# Fitting a nanobody to a mixed acidic and nonpolar surface of VP5

The site considered here on VP5, a protein from unclassified Microviridae, placed nonpolar side chains close to a scattering of carboxylates and a lysine. This posed a familiar chemical problem: covering a nonpolar surface releases water favorably, but covering a charged group costs energy unless a new partner replaces that water.

The target sequence, which may be one domain of VP5, was: MTLEIYAIKDELAGTFGNLMIMNPKVVQRTFKWLTAETEKADCDDKRIYKMGIYDNETGQIQSQTPELVYNMEQEKKAMEEK

The starting binder, a 119-residue nanobody, was: QVQLQESGGGLVQSGGSLRLSCAASRNISGFYIMGWYRQAPGNQRELVASIDDNGSIKYVDSVKGRFTISRDIAENTVYLQMNSLNPEDTAVYYCKGIEVGIDPGPAYWGKGTQVTVSS

Predicted starting complex, target first:
Amino acid sequence: MTLEIYAIKDELAGTFGNLMIMNPKVVQRTFKWLTAETEKADCDDKRIYKMGIYDNETGQIQSQTPELVYNMEQEKKAMEEK
Amino acid sequence: QVQLQESGGGLVQSGGSLRLSCAASRNISGFYIMGWYRQAPGNQRELVASIDDNGSIKYVDSVKGRFTISRDIAENTVYLQMNSLNPEDTAVYYCKGIEVGIDPGPAYWGKGTQVTVSS
């Protein structure tokens, strides 16, 4: 199975946190859940980037230029306005 | 799968200090964020302090300058040093951890530890 690799970047600090290896079928649902579970102050300046893929049958990892896929700060604000 | 266990609560006089510990059943370096929350009777549980996997730290305004969150990766423990305590700090203090794995999982919570500050 090809898994996807993500990291949360703190845009103020300019650094990425831990690599998160995730099932591609639930990635968007996982980001929404994570944002909901994270306090607003901890979502400030946070964006999620795709970092690569991991094939768990072959053991191959392919990195990529980090690609922005989710803005935790903006999504948290949207959740609180509803 | 992950257990969080708080300790270090108790009764202390106003102006005193306590150090809370939150021991995890496995390596805390994998958590995206860990934090301390508190709940006084009749109130909602509120965030007190958090530390994320970038080392970014947040505090609620009422504890800034008095409380310090830190972590020790080697001991799998997050700490809350509480100085200049006042009766308004009286609450059950909870540790929370968020870990993101292959599938979405629940947030992890400790059982809580009581902090009581007398005048």

All structures were computer models, and all effects on binding were predicted from those models, not measured. Residues are numbered sequentially along each chain, without an antibody numbering scheme.

In the starting model, the binder's CDR1 touched the target's I8, N18, L34 and D42. CDR2 made largely polar contacts, CDR3 lay along the target's M20 to N23 and V26 to E37, and the framework met its E39. In each trial, a script made substitutions in the incumbent, the best design up to that point, and the variant was compared with it.

## Trial 1: I98V/G105D

In the binder's CDR3, I98 packed against the target's W33 and E37, while G105 grazed W33. With valine and aspartate in their places, predicted binding was greatly reduced, and the variant had no reliable docked position. Shortening a packing side chain and adding a carboxylate near an acidic surface were both plausible costs, but they could not be separated.

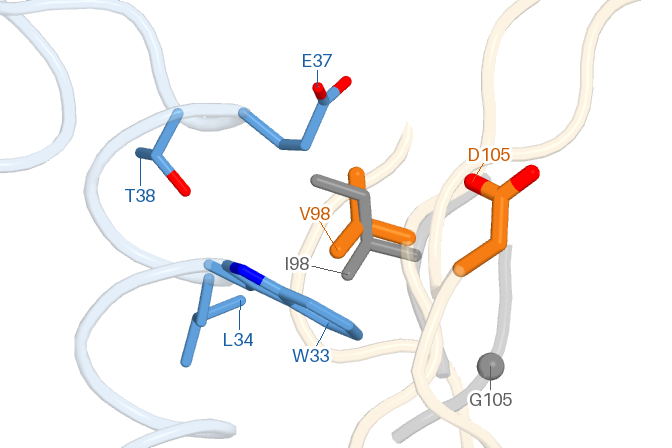
I98V/G105D near the target's W33, L34, E37 and T38, with old side chains in gray, new ones in orange and target residues in blue. In every panel, a dashed line is a polar contact in that particular model; the text goes by what most predictions agree on, which may be fewer bonds.

## Trial 2: Y32W

Y32 in CDR1 rested on the target's I8 and L34. Tryptophan improved predicted binding, and this variant became the incumbent. W32 kept those contacts, reached the target's T38, K46 and M72, and hydrogen-bonded to T38. The larger ring system probably filled space that tyrosine had left open.

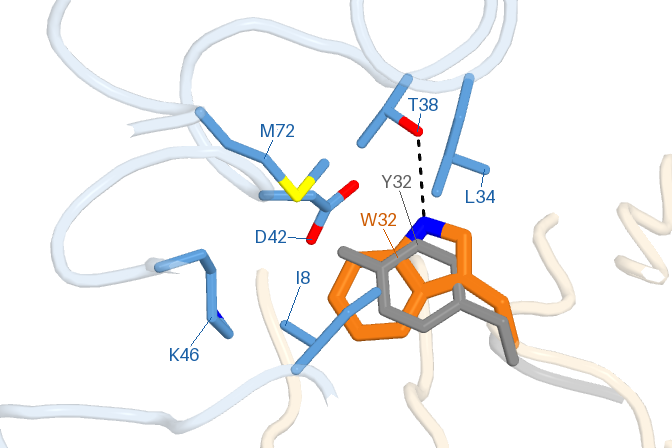
Y32W with the target's I8, L34, T38, D42, K46 and M72.

## Trial 3: K58L

K58 in CDR2 now made only light contact with the target's A41 and D42. Predicted affinity was much lower with leucine, and the modelled pose became uncertain. So slight a contact hardly explained the loss, although a flexible, positive side chain may have suited the acidic surroundings better than a branched hydrocarbon.

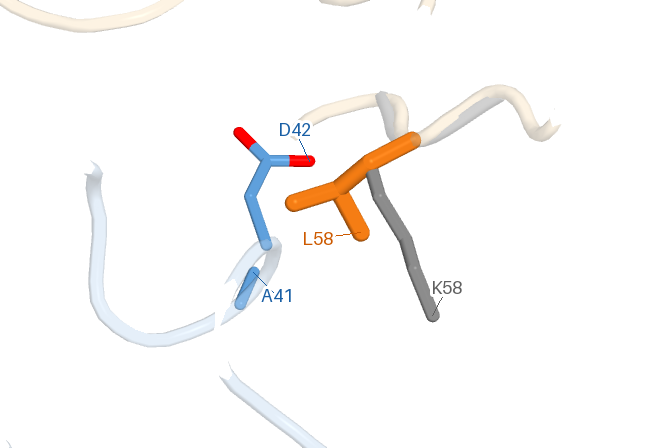
K58L, laid onto the incumbent's pose, beside the target's A41 and D42.

## Trial 4: K58L/G101D

Here the same substitution of K58, near the target's A41 and D42, was paired with aspartate at G101, a CDR3 residue that brushed the target's I21 and M22. Predicted binding was sharply reduced, with no dependable pose. K58L had done as much alone, so the trial showed only that G101D did not rescue it.

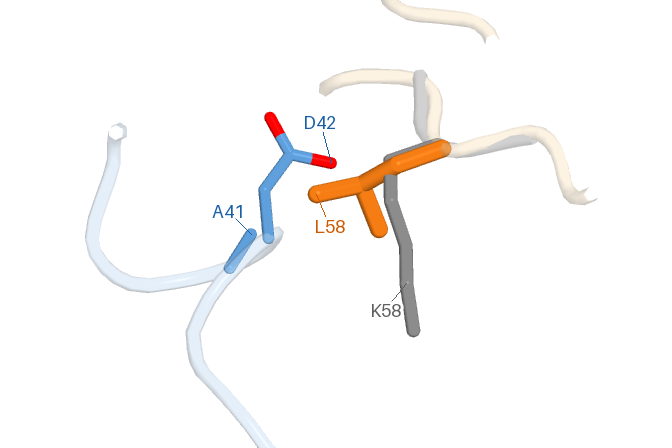
K58L, superimposed on the incumbent's pose, with the target's A41 and D42.

## Trial 5: F31S/G105L

F31 in CDR1 formed a backbone hydrogen bond to the target's N18, and G105 lay at the edge of its W33. The variant had far lower predicted affinity and could not be placed with confidence. Serine could in principle make the same backbone bond, so altered loop shape at either position was a possible cause.

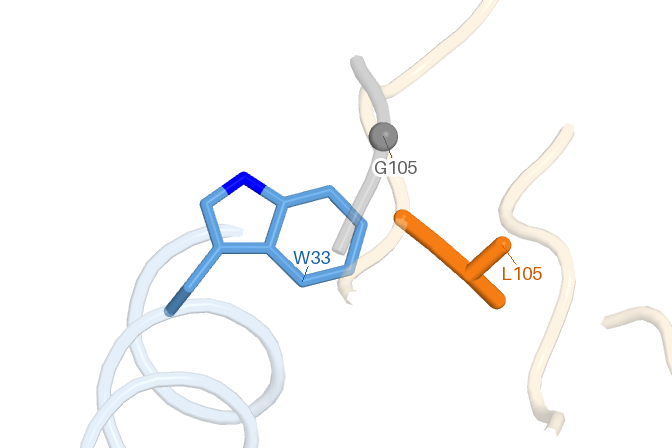
G105L, laid onto the incumbent's pose, next to the target's W33.

## Trial 6: D52S

D52 in CDR2 formed a salt bridge with the target's K46 but also sat near the like charge of its D10. Serine reduced predicted binding. S52 held no persistent contact with the target, which suggested that relieving the repulsion did not pay for leaving K46 without a partner at this position.

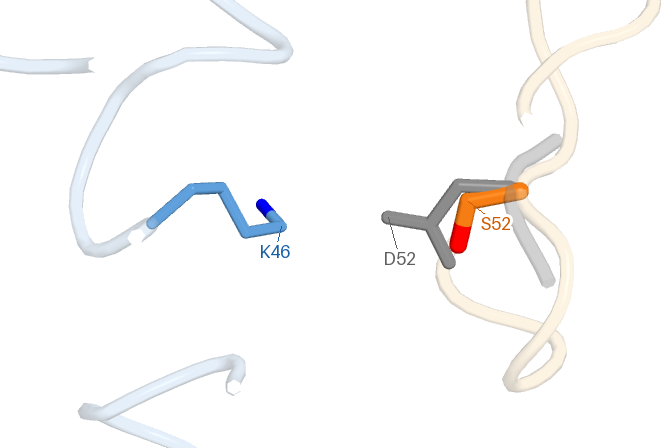
D52S beside the target's K46.

## Trial 7: G101E/G105Y

These CDR3 glycines only skimmed the target, G101 at I21 and M22, and G105 at W33. Replacing both left predicted affinity much lower, and no convincing complex emerged. Glycine permits backbone angles that other residues resist, so either substitution may have distorted the loop.

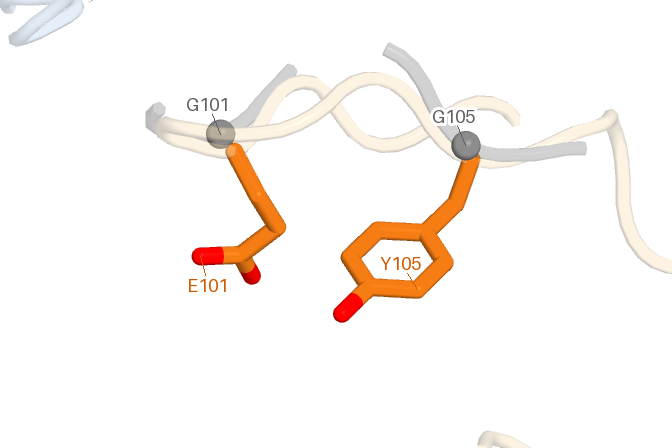
G101E/G105Y, with no target residue close enough to be drawn.

## Trial 8: D52N/I98L

The binder's D52 lay between the target's K46 and D10, and its I98 packed on W33 and E37. Predicted binding was essentially unchanged, and the incumbent stayed. N52 barely reached K46, whereas L98 extended its packing to the target's L34 and T38. The binder's N54 also lost its hydrogen bond to the target's T15. Broader packing may have offset the polar losses, or both substitutions may have been nearly neutral.

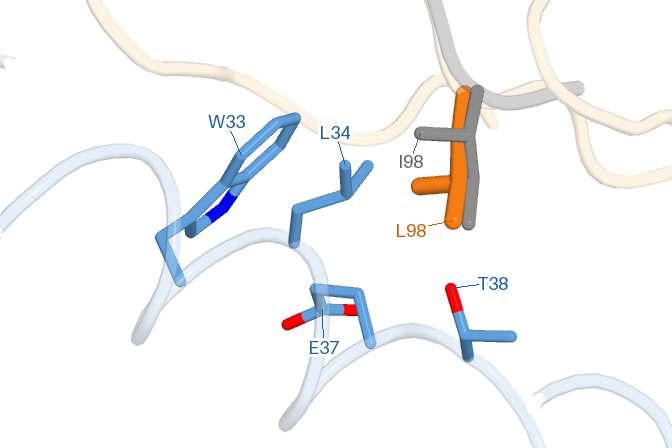
I98L among the target's W33, L34, E37 and T38.

## Trial 9: E99V/D103S

In CDR3, E99 touched the target's W33 lightly and D103 hydrogen-bonded to its N23. Together the substitutions lowered predicted affinity. Neither new residue kept a steady contact, although the binder's I102 gained a backbone hydrogen bond with the target's I21. The lost bond to N23 was a possible cause, but E99V may have contributed.

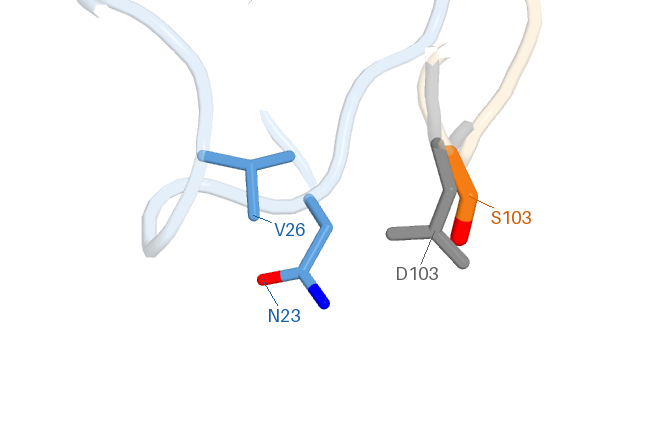
D103S near the target's N23 and V26.

## Trial 10: K96G

K96, at the base of CDR3, held the target's E37 through a salt bridge and a hydrogen bond to its backbone. Glycine greatly reduced predicted binding and left the pose unresolved. This single substitution suggested that the lysine anchored the loop to the target's helix, although added backbone flexibility could also have mattered.

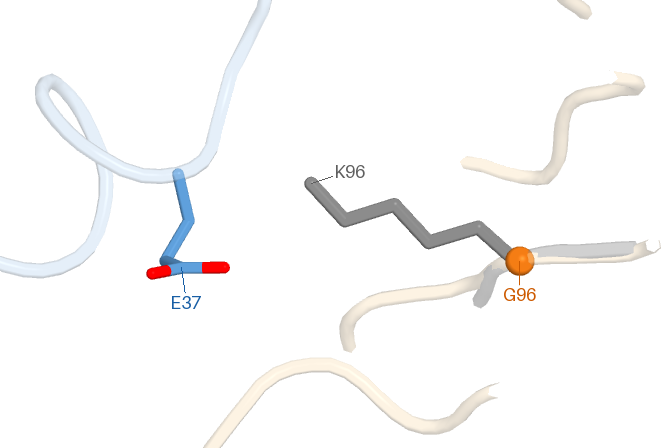
K96G, laid onto the incumbent's pose, opposite the target's E37.

## Trial 11: D53G/G105L

D53 in CDR2 packed on the target's G17 and N18 and hydrogen-bonded to the N18 backbone, while the binder's G105 grazed W33. Predicted affinity was lower for the pair. G53 scarcely touched N18, and L105 added no real packing on W33. The binder's N54 shifted its bond to the backbone of the target's T15, and its P104 lost contact with T30. Contacts thus appeared to be given up with little in return.

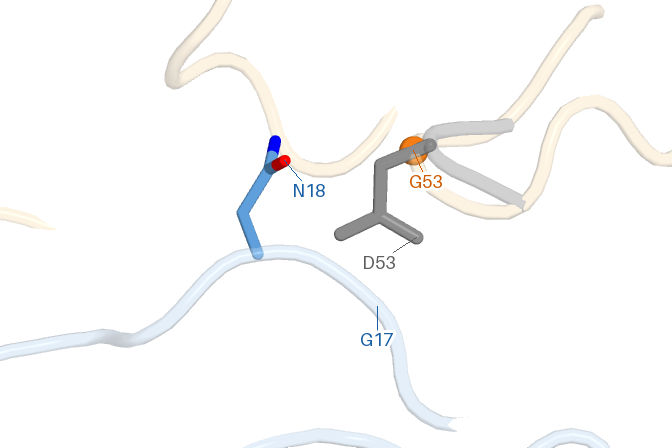
D53G beside the target's G17 and N18.

## Trial 12: N54S

N54 in CDR2 hydrogen-bonded to the target's T15. Serine gave a large reduction in predicted binding. S54 only brushed the target's D10, T15 and G17, and in CDR3, V100 lost its packing on the target's M22 and D103 its bond to N23. Serine was probably too short to replace the amide, and the distant losses suggested that the binder had shifted.

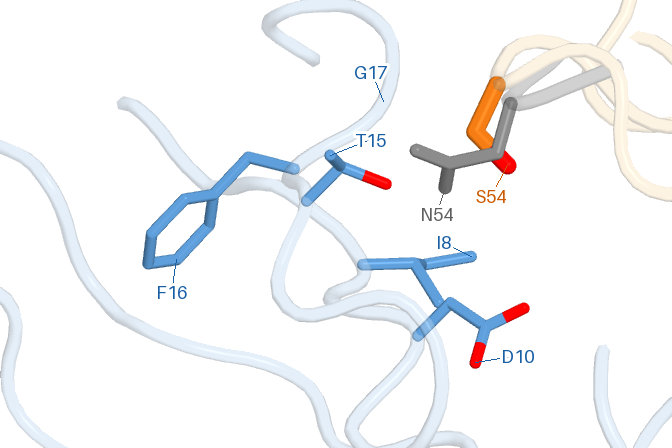
N54S with the target's I8, D10, T15, F16 and G17.

## Trial 13: S50R/A107K

S50 in CDR2 hydrogen-bonded to the target's D42, and A107 in CDR3 lay just within reach of its W33 and E37. With both made basic, predicted affinity was far lower and no trustworthy pose was found. The charges were complementary to the target's, but one or both long side chains may have lacked room.

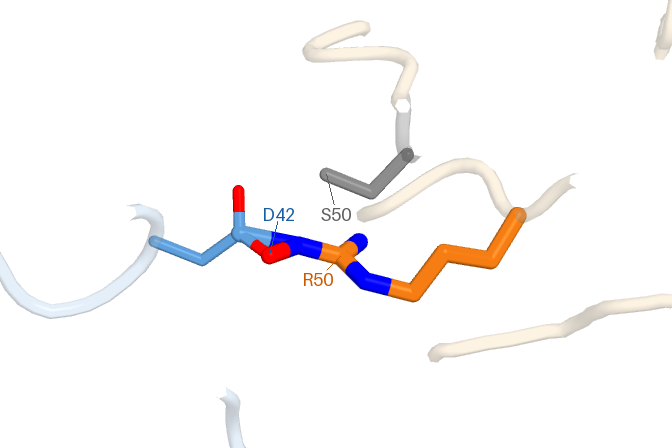
S50R next to the target's D42.

## Trial 14: D52F/P104G

The binder's D52 was still paired with the target's K46 and close to its D10, while P104 in CDR3 packed on the target's V26 and T30. Predicted binding was improved, and both substitutions were carried forward.

F52 packed on the target's D42 and K46, whereas G104 barely met V26 and T30. Elsewhere, the binder's S56 gained a hydrogen bond to D10, K96 and A107 gained packing on E37, and W32 lost its bond to T38. Unlike serine or asparagine, phenylalanine may have replaced the salt bridge with substantial packing while also removing the repulsion. A more flexible CDR3 could equally have helped.

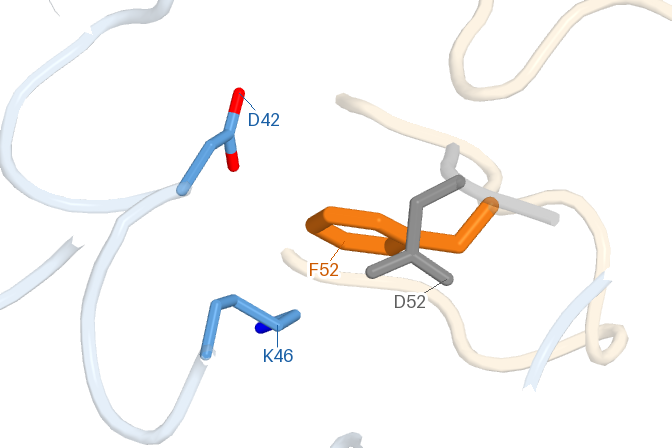
D52F against the target's D42 and K46.

## Trial 15: F52V/D103Y

F52 lay on the target's D42 and K46, and the binder's D103 bonded to N23. This pair of substitutions reduced predicted binding. V52 barely reached D42, and Y103 packed on N23 without the hydrogen bond. The binder's K58 also moved away from the target's K46 and lost a bond to the A41 backbone. The result was consistent with a need for reach at position 52, though D103Y may have shared the cost.

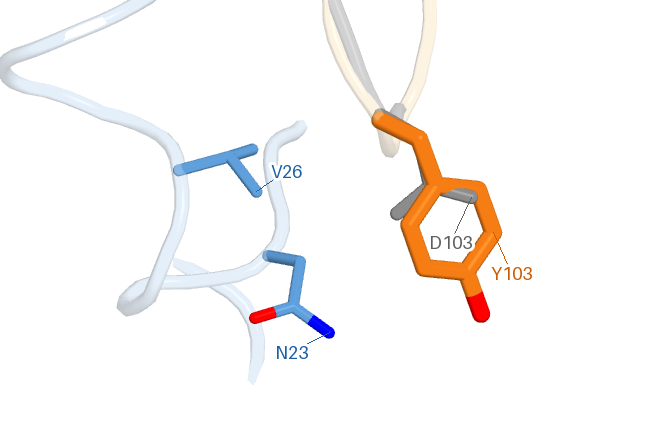
D103Y near the target's N23 and V26.

## Trial 16: W32Y/K58R

W32 packed on the target's I8, L34, T38, K46 and M72. The binder's K58 bonded to the A41 backbone, near the like charge of K46. The variant's predicted affinity was lower. Y32 lost contact with T38 and K46, while R58 kept the backbone bond and added packing on A41 and D42 and a salt bridge to D42. Given trial 2, the smaller ring was the likelier cause.

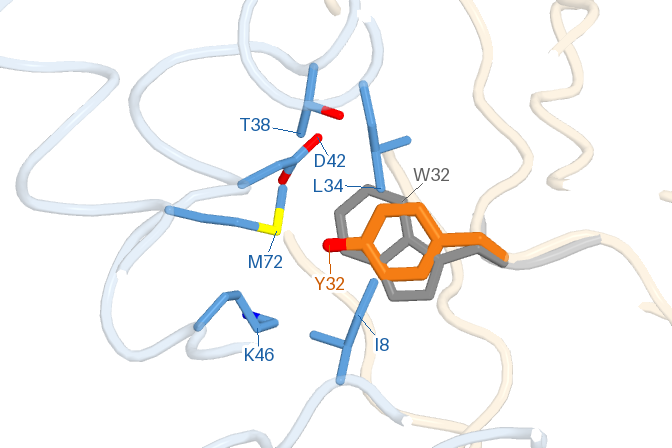
W32Y with the target's I8, L34, T38, D42, K46 and M72.

## Trial 17: G105N

G105 in CDR3 lightly touched the target's T30 and W33. Predicted binding was greatly reduced by asparagine. N105 bonded to the T30 backbone and packed on W33, but the binder's I98 lost its own packing on W33. A side chain here apparently disturbed the loop's fit, which would also accord with the earlier paired substitutions at this glycine.

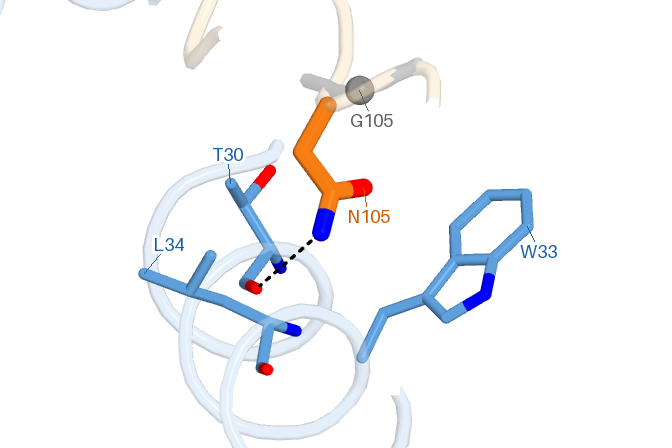
G105N beside the target's T30, W33 and L34.

## Trial 18: S56R/P106S

S56 in CDR2 hydrogen-bonded to the target's D10, and P106 in CDR3 grazed its W33. Predicted affinity was higher, making this variant the incumbent. R56 packed on the target's D10 and L12 and formed salt bridges with D10 and D45, despite the nearby positive charge of K46. S106 remained marginal, but the binder's A107 gained packing on W33. Arginine's reach into the acidic patch offered the more direct explanation, although neither substitution was tested alone.

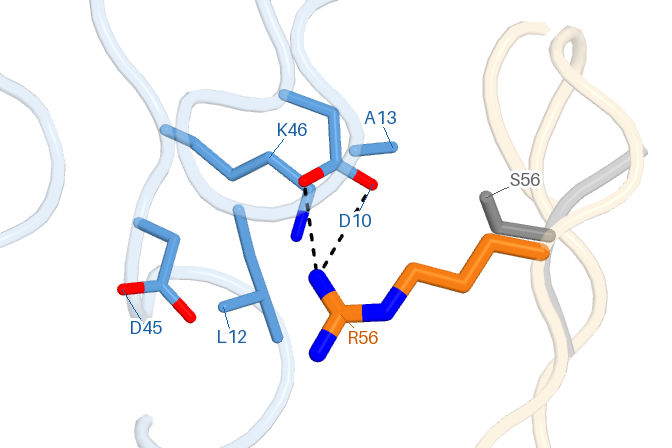
S56R among the target's D10, L12, A13, D45 and K46.

## Trial 19: F31D/D53T

The binder's F31 now only brushed the target's N18, while D53 packed on G17 and N18 and bonded to the N18 backbone. Predicted binding was much reduced. D31 remained peripheral, and T53 barely touched G17. The binder's S29 lost its backbone bond to N18, and W32 its packing on I8 and K46, although F52 gained contact with I8 and K58 with A41. Releasing N18 may have unsettled both loops, but either substitution could have been responsible.

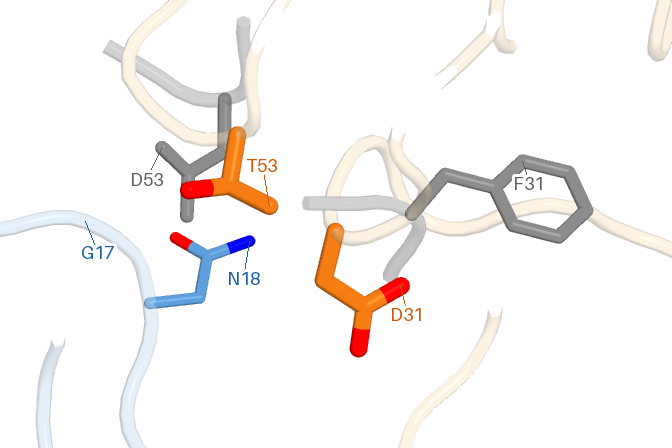
D53T/F31D near the target's G17 and N18.

## The resulting design

The best design was the variant from trial 18, carrying Y32W/D52F/S56R/P104G/P106S. Its predicted binding was greatly improved over the start, and its interface was modelled with confidence.

Its sequence was: QVQLQESGGGLVQSGGSLRLSCAASRNISGFWIMGWYRQAPGNQRELVASIFDNGRIKYVDSVKGRFTISRDIAENTVYLQMNSLNPEDTAVYYCKGIEVGIDGGSAYWGKGTQVTVSS

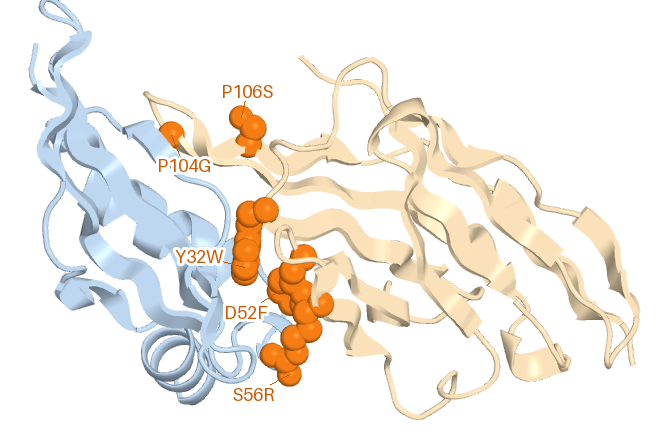
The whole final complex, with the target in pale blue, the binder in pale orange and side chains that differ from the start as orange spheres.

## What the predictions favored at this site

The predictions favored a large aromatic side chain at binder position 32, where tryptophan covered the target's I8, L34, K46 and M72. Phenylalanine at 52, against D42 and K46, was also favored, though only as part of a paired change. Aliphatic residues at 98 and 100 covered the target's W33 and its M20, M22 and L34, respectively.

Positive charge was favored at particular places: the binder's K96 opposite E37, R56 between D10 and D45, and K58 beside A41. Short polar residues supplied directed hydrogen bonds, from the binder's S50 to D42, D53 to the N18 backbone, and N54 to D10 and T15. The binder's framework residues Y37 and L47 met the target's E39 but were never varied.

Single substitutions argued against removing K96, shortening N54, making position 58 nonpolar, placing serine at 52 or giving G105 a side chain. Paired substitutions cautioned, less firmly, against replacing D53, G101 or D103 and against long basic residues at 50 and 107. Overall, the predictions favored side chains that extended the interface while leaving its existing anchors in place.